The binder, an antibody Fv, covers a patch of helices and loops on V-type ATP synthase subunit F from Pyrodictium, where hydrophobic side chains lie among charged ones. All structures and outcomes here come from a computational model and have not been checked by experiment.

Target sequence: MDRTSNGRGYRVVVIGDEETVNLFRLIGYVGHVASASELLDVLGKYVGREDVGLIVVTYDLVEENIDKYFELKARLRKPLLVEIPSIRNPWKTGIDYLELFRRVVAGSGAESP

Starting design: VH: DVQLQESGPGLVKPSQSLSLTCSVTGYFDDNGYEWSWIRQFPGNKLEWMGYIAYDGDTNFNPSLKSRFSITRDTSKNQFFLKLNSVTTEDTATYYCTRFNIVTMPLEFWGQGTSVTVSS VL: DIQLTQTTSSLSASLGDRVTISCRASQDVTRFLNWYQQKPDGTVKLLIYYASKLQSGVPSRFTASGSGRDYSLAISNLEQEDIATYFCQQGISSLLTFGGGTKLEIK

Binder residues carry H: for the heavy chain or L: for the light chain, and unprefixed residues belong to the target. Numbering is sequential along each chain.

At the start, CDR-H3 rests on a hydrophobic patch formed by Leu40, Leu43, Val47 and Leu72. The light chain meets Ser37, Leu40, Asp41 and Lys68, while CDR-H2 reaches Glu50 and Arg77. Each mutant is made from, and compared with, the template, meaning the best design so far.

What does H:G32R do in CDR-H1, where the glycine only grazes Gly48?

Result: Predicted affinity is essentially unchanged, and the template stays. The arginine brushes Gly44, Lys45 and Gly48, so its extra length and charge seem to find no firm partner.

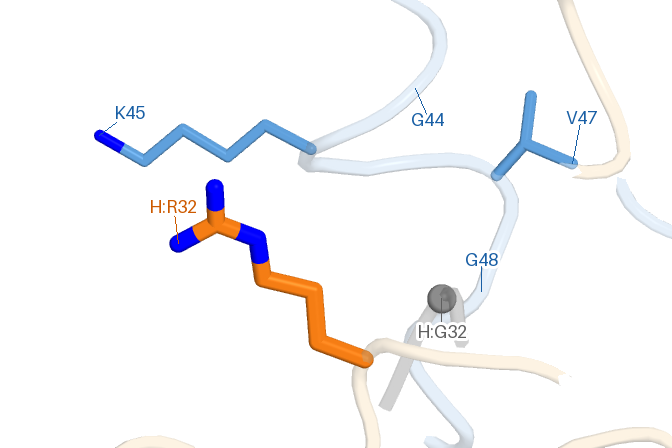
H:G32R near Gly44, Lys45, Val47 and Gly48, with the old side chain in gray, the new one in orange and target residues in blue. These views use one predicted model apiece and draw its polar contacts as dashes; the discussion ignores those that don't recur across predictions.

What follows from H:Y33Q/L:F32D? H:Tyr33 in CDR-H1 has no lasting target contact, while L:Phe32 in CDR-L1 packs against Leu40 and Lys68.

Result: The pair is predicted to strengthen binding and becomes the template. L:Asp32 gives up Leu40 but forms a salt bridge with Lys68, despite the like charge of Glu71 nearby. H:Gln33 makes no steady contact. The binder shifts, and H:Val102 gains a backbone hydrogen bond to Arg75. The salt bridge is a plausible contributor, but neither replacement can be credited alone.

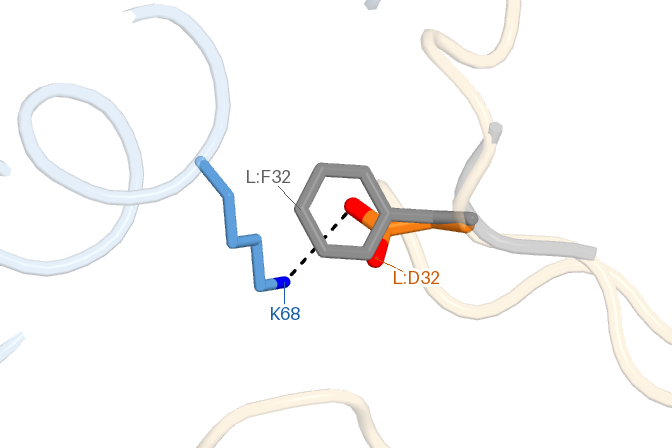
L:F32D beside Lys68, with the old binder overlaid on the new pose.

H:Thr103 in CDR-H3 lies against Leu40. How does H:T103F fare?

Result: Predicted affinity decreases, so the threonine stays. The phenylalanine touches both Leu40 and Asp41. A bulky nonpolar ring may be a poor neighbor for that carboxylate.

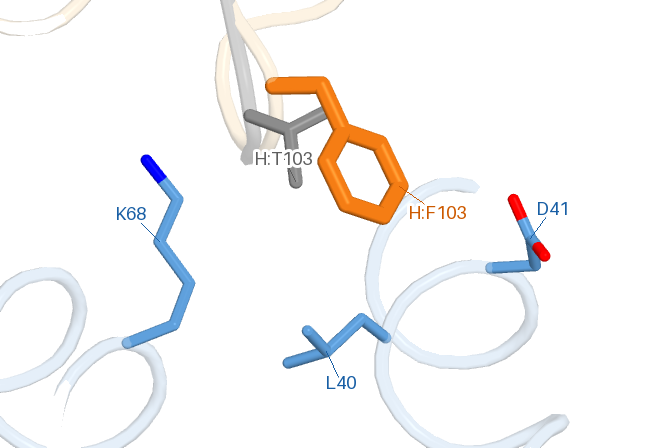
H:T103F with Leu40, Asp41 and Lys68.

What is the effect of H:N100L, at a CDR-H3 asparagine that just reaches Gly44?

Result: This mutant is expected to be a weaker binder and is set aside. The leucine has no steady target contact, and both the H:Asp57 salt bridge to Arg77 and the H:Val102 backbone hydrogen bond to Arg75 disappear. The asparagine may help shape the loop.

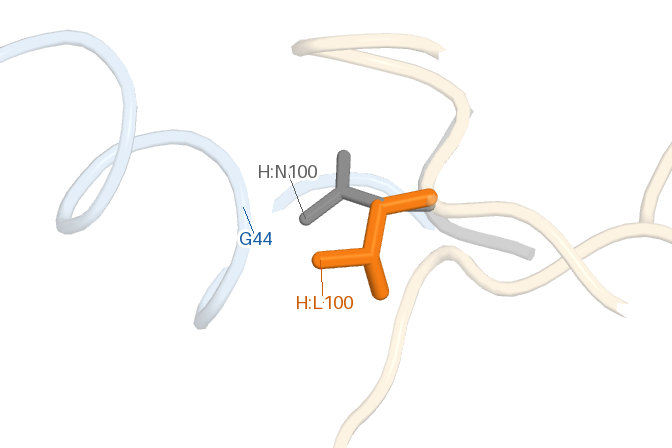
H:N100L next to Gly44.

L:Asp32 packs against Lys68 and pairs with its charge, close to Glu71. What happens with L:D32Y?

Result: The replacement is computed to be unfavorable, and the aspartate remains. Tyrosine packs against Leu40 and Lys68 and hydrogen-bonds to the Lys68 backbone, but cannot form the salt bridge. Charge pairing appears to be worth more here than aromatic packing.

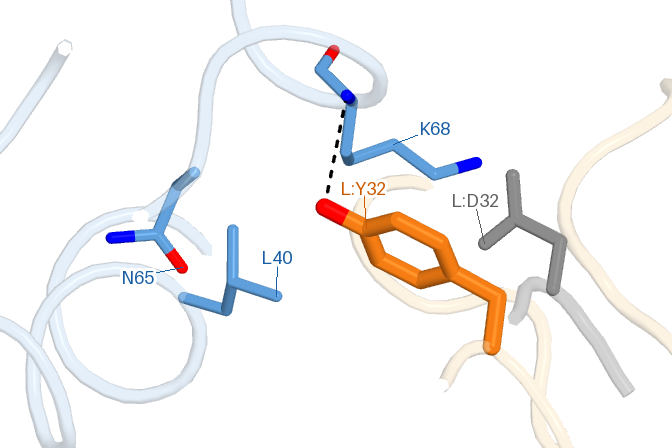
L:D32Y among Leu40, Asn65 and Lys68.

How does H:T103K affect the threonine position beside Leu40?

Result: Predicted affinity decreases sharply, and the mutant is dropped. The model finds no reliable placement for the binder. Since both lysine and phenylalanine do worse than threonine, this position probably suits a compact side chain.

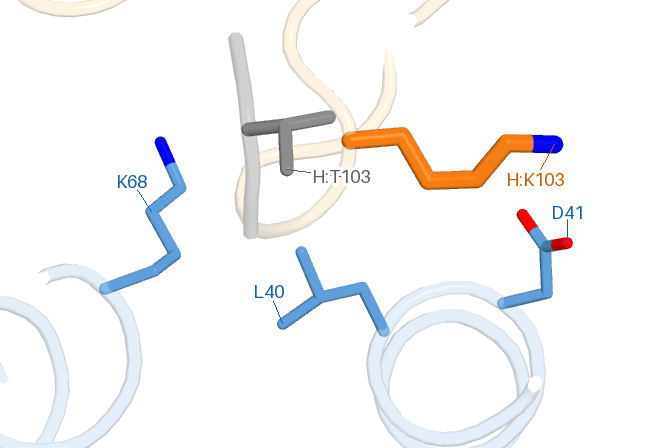
H:T103K with Leu40, Asp41 and Lys68.

H:Val102 in CDR-H3 packs against Leu40, Leu43, Gly44, Val47 and Leu72, with backbone hydrogen bonds to Lys68 and Arg75. What does H:V102G do?

Result: It is predicted to weaken binding greatly, so the valine is kept. No dependable pose emerges. Glycine presumably leaves the hydrophobic patch unfilled and loosens the backbone that makes those hydrogen bonds.

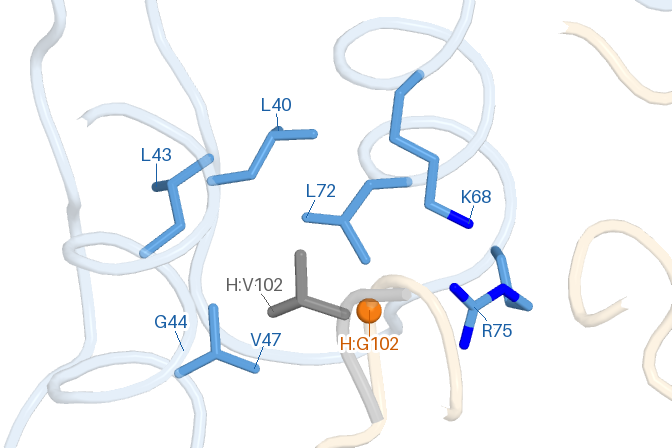
H:V102G overlaid on the template's pose, with Leu40, Leu43, Gly44, Val47, Lys68, Leu72 and Arg75.

What about L:Y49S, at a framework tyrosine that packs against Asp41 and hydrogen-bonds to it?

Result: The mutant is expected to be a much weaker binder and is discarded. Its position on the target is uncertain. Serine retains a hydroxyl, but is probably too short to reach Asp41 or replace the ring's packing.

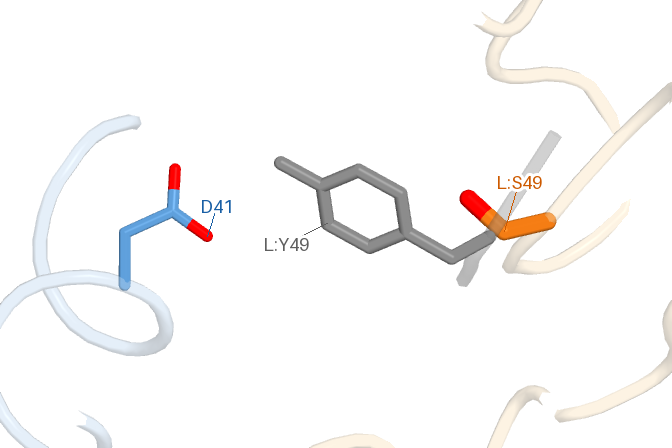
L:Y49S and Asp41.

In CDR-H1, H:Asp30 lightly touches Lys45 and Arg49, and H:Asn31 lightly touches Gly48 and Arg49. What comes of H:D30T/H:N31S?

Result: Predicted affinity decreases, and neither replacement is retained. H:Thr30 grazes Glu50, while H:Ser31 packs against Arg49. Removing a negative charge near two basic residues could explain the decline, though this mutant cannot separate the two changes.

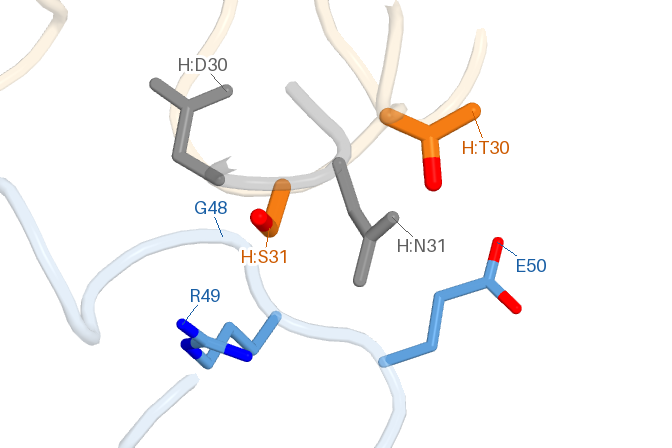
H:D30T/H:N31S near Gly48, Arg49 and Glu50, with the old binder overlaid on the new pose.

L:Tyr50 in CDR-L2 rests against Leu40 and Lys68. How does L:Y50D compare?

Result: It is computed to be strongly unfavorable, and the tyrosine stays. The model cannot settle on a bound arrangement. Although Lys68 offers an opposite charge, aspartate likely fails to cover Leu40 as the ring does.

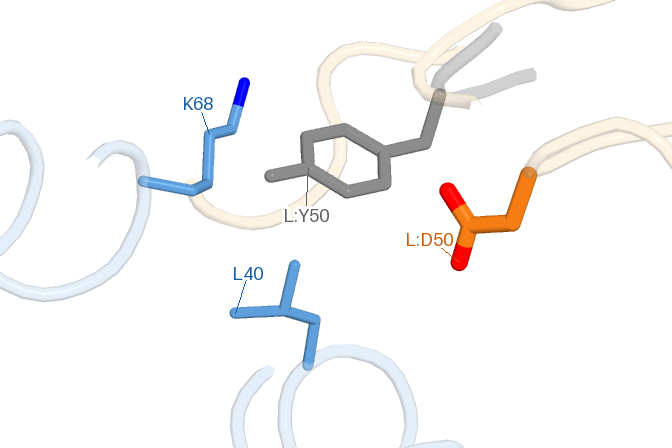
L:Y50D with Leu40 and Lys68.

What does H:P105F do at a CDR-H3 proline with no lasting target contact?

Result: Predicted affinity increases, and this mutant becomes the template. The phenylalanine makes no steady target contact either, so the contacts do not explain the gain. A change in loop shape or internal packing is possible.

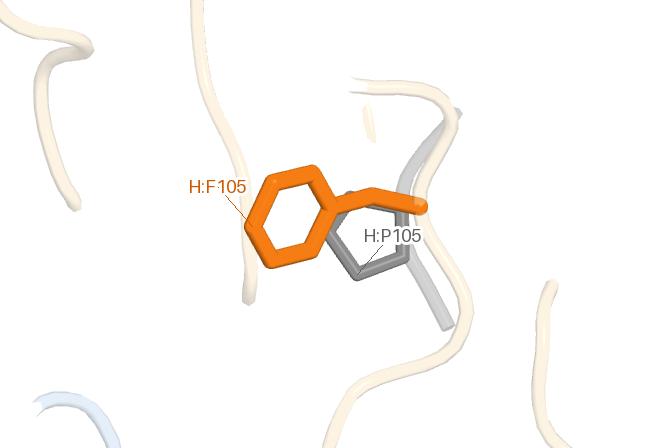
H:P105F, with no target residue near enough to be drawn.

H:Phe99, also in CDR-H3, has no regular contact with the target. What follows from H:F99L?

Result: The replacement is predicted to strengthen binding and joins the template. The leucine stays clear of the target, but H:Tyr54 gains a hydrogen bond to Lys78 and H:Ile101 now packs against Val47. The smaller side chain may let the neighboring loops settle more closely.

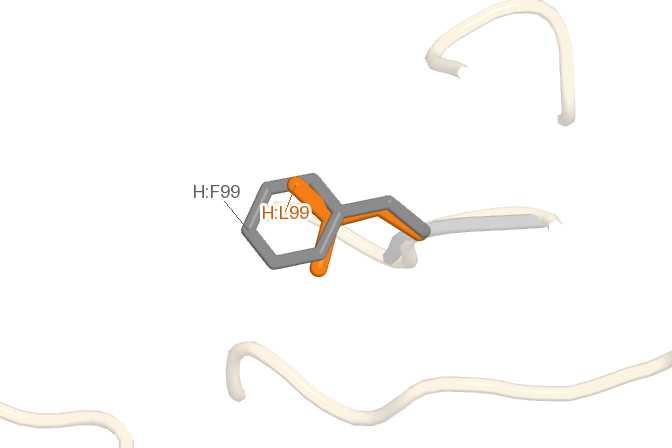
H:F99L with the old binder overlaid on the new pose and no target residue near enough to be drawn.

How does H:N100L behave in this template, where the asparagine still just reaches Gly44?

Result: Predicted affinity decreases steeply, and the asparagine is retained. Leucine also grazes Gly44, and H:Thr103 picks up packing against Leu40. These contacts do not account for the decline, which may again reflect a structural role for asparagine.

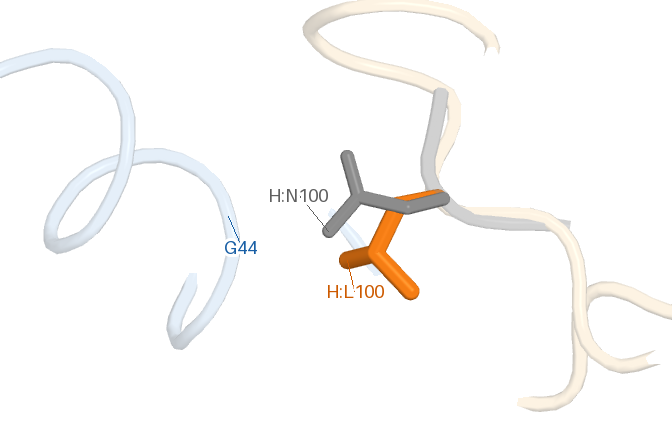
H:N100L beside Gly44.

H:Asn31 now packs against Arg49. What does H:N31S do on its own?

Result: The mutant is expected to bind about as well as the template, which stays in place. Serine only brushes Lys45 and Arg49, while H:Asp29 gains a backbone hydrogen bond to Arg49, perhaps compensating. This points toward H:D30T as the costly part of the earlier pair, although the template has since changed.

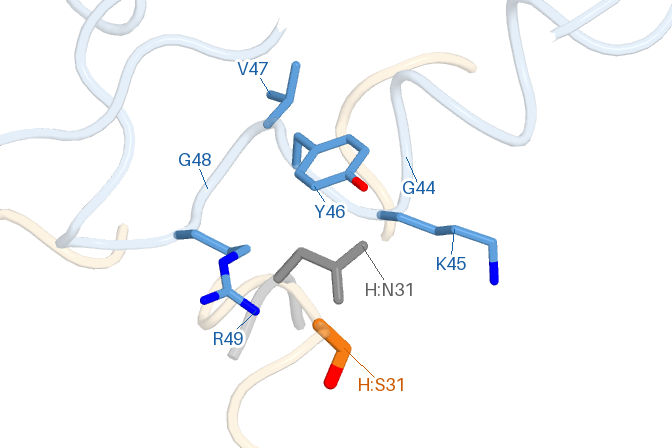
H:N31S alongside the target stretch from Gly44 to Arg49.

What happens with H:M104V, where the CDR-H3 methionine lies against Arg75?

Result: It is predicted to weaken binding and is not carried forward. Valine scarcely reaches Arg75, although H:Thr103 gains packing against Leu40. Methionine's long, flexible side chain probably fits better along the arginine.

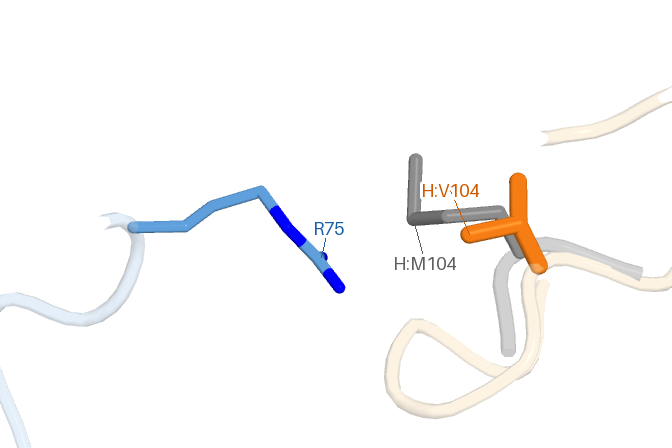
H:M104V next to Arg75.

What is the effect of H:N100L/L:I92Y? H:Asn100 grazes Gly44, and L:Ile92 in CDR-L3 has no steady target contact.

Result: The pair is computed to be highly unfavorable, leaving the template as it is. Neither new side chain holds a contact with the target. H:N100L alone causes a large predicted loss in this template and could explain this one, so the effect of L:I92Y remains unknown.

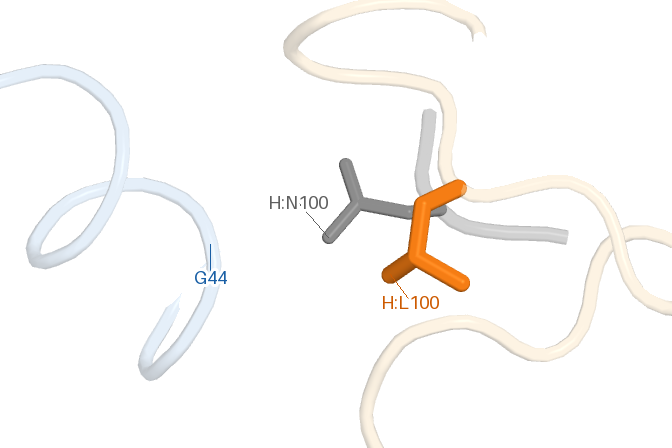
H:N100L from the double mutant, near Gly44.

H:Glu34 in CDR-H1 lightly touches Gly48, while L:Tyr49 packs against and hydrogen-bonds to Asp41. How does H:E34T/L:Y49H fare?

Result: This mutant is expected to be a weaker binder and is not kept. Neither new residue maintains a target contact, and the binder shifts. H:Tyr54 trades Glu50 and Lys78 for Val47 and Leu76, H:Ile101 leaves Val47, and H:Thr103 gains Leu40. Losing the tyrosine's hold on Asp41 would fit the L:Y49S outcome, but H:E34T may also contribute.

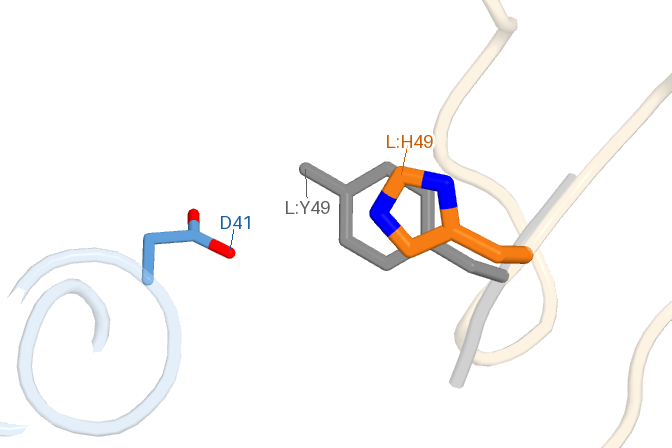
L:Y49H and Asp41.

The best design overall carries H:Y33Q/H:F99L/H:P105F/L:F32D. It is expected to be a much stronger binder than the starting design, and its modelled interface is moderately confident.

Final design: VH: DVQLQESGPGLVKPSQSLSLTCSVTGYFDDNGQEWSWIRQFPGNKLEWMGYIAYDGDTNFNPSLKSRFSITRDTSKNQFFLKLNSVTTEDTATYYCTRLNIVTMFLEFWGQGTSVTVSS VL: DIQLTQTTSSLSASLGDRVTISCRASQDVTRDLNWYQQKPDGTVKLLIYYASKLQSGVPSRFTASGSGRDYSLAISNLEQEDIATYFCQQGISSLLTFGGGTKLEIK

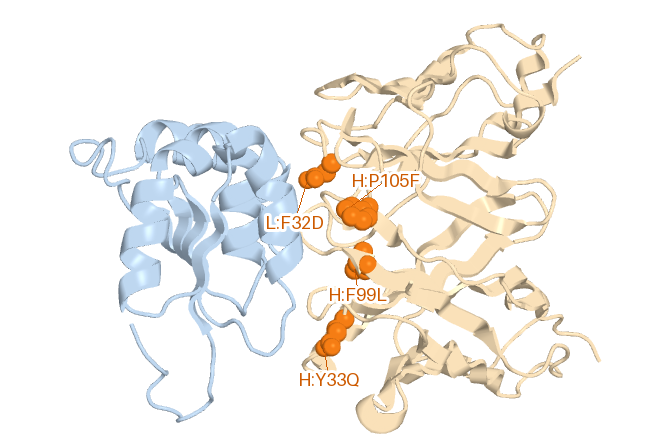
The whole final complex, with the target in pale blue, the binder in pale orange and side chains that differ from the start as orange spheres.

For this target, the predictions favor a hydrophobic core ringed by matching polar groups. H:Val102 supplies a nonpolar side chain for Leu40, Leu43, Val47 and Leu72, while its backbone bonds to Lys68 and Arg75. Around it, the model prefers a long side chain at H:Met104 against Arg75, an aromatic ring at L:Tyr50 over Leu40 and Lys68, and a tyrosine at L:49 to reach Asp41.

At the rim, an acidic residue at L:32 is favored for Lys68. The final model also pairs H:Asp30 with Arg49, H:Asp55 and H:Asp57 with Arg77, and L:Lys53 with Asp41, though none of these pairs is tested in isolation. Within CDR-H3, H:Leu99 and H:Phe105 raise predicted affinity without steady target contacts, probably by adjusting the loop.

The predictions argue against shrinking H:Val102, H:Met104, L:Tyr49 or L:Tyr50, placing a large side chain at H:103, or exchanging H:Asn100 for leucine.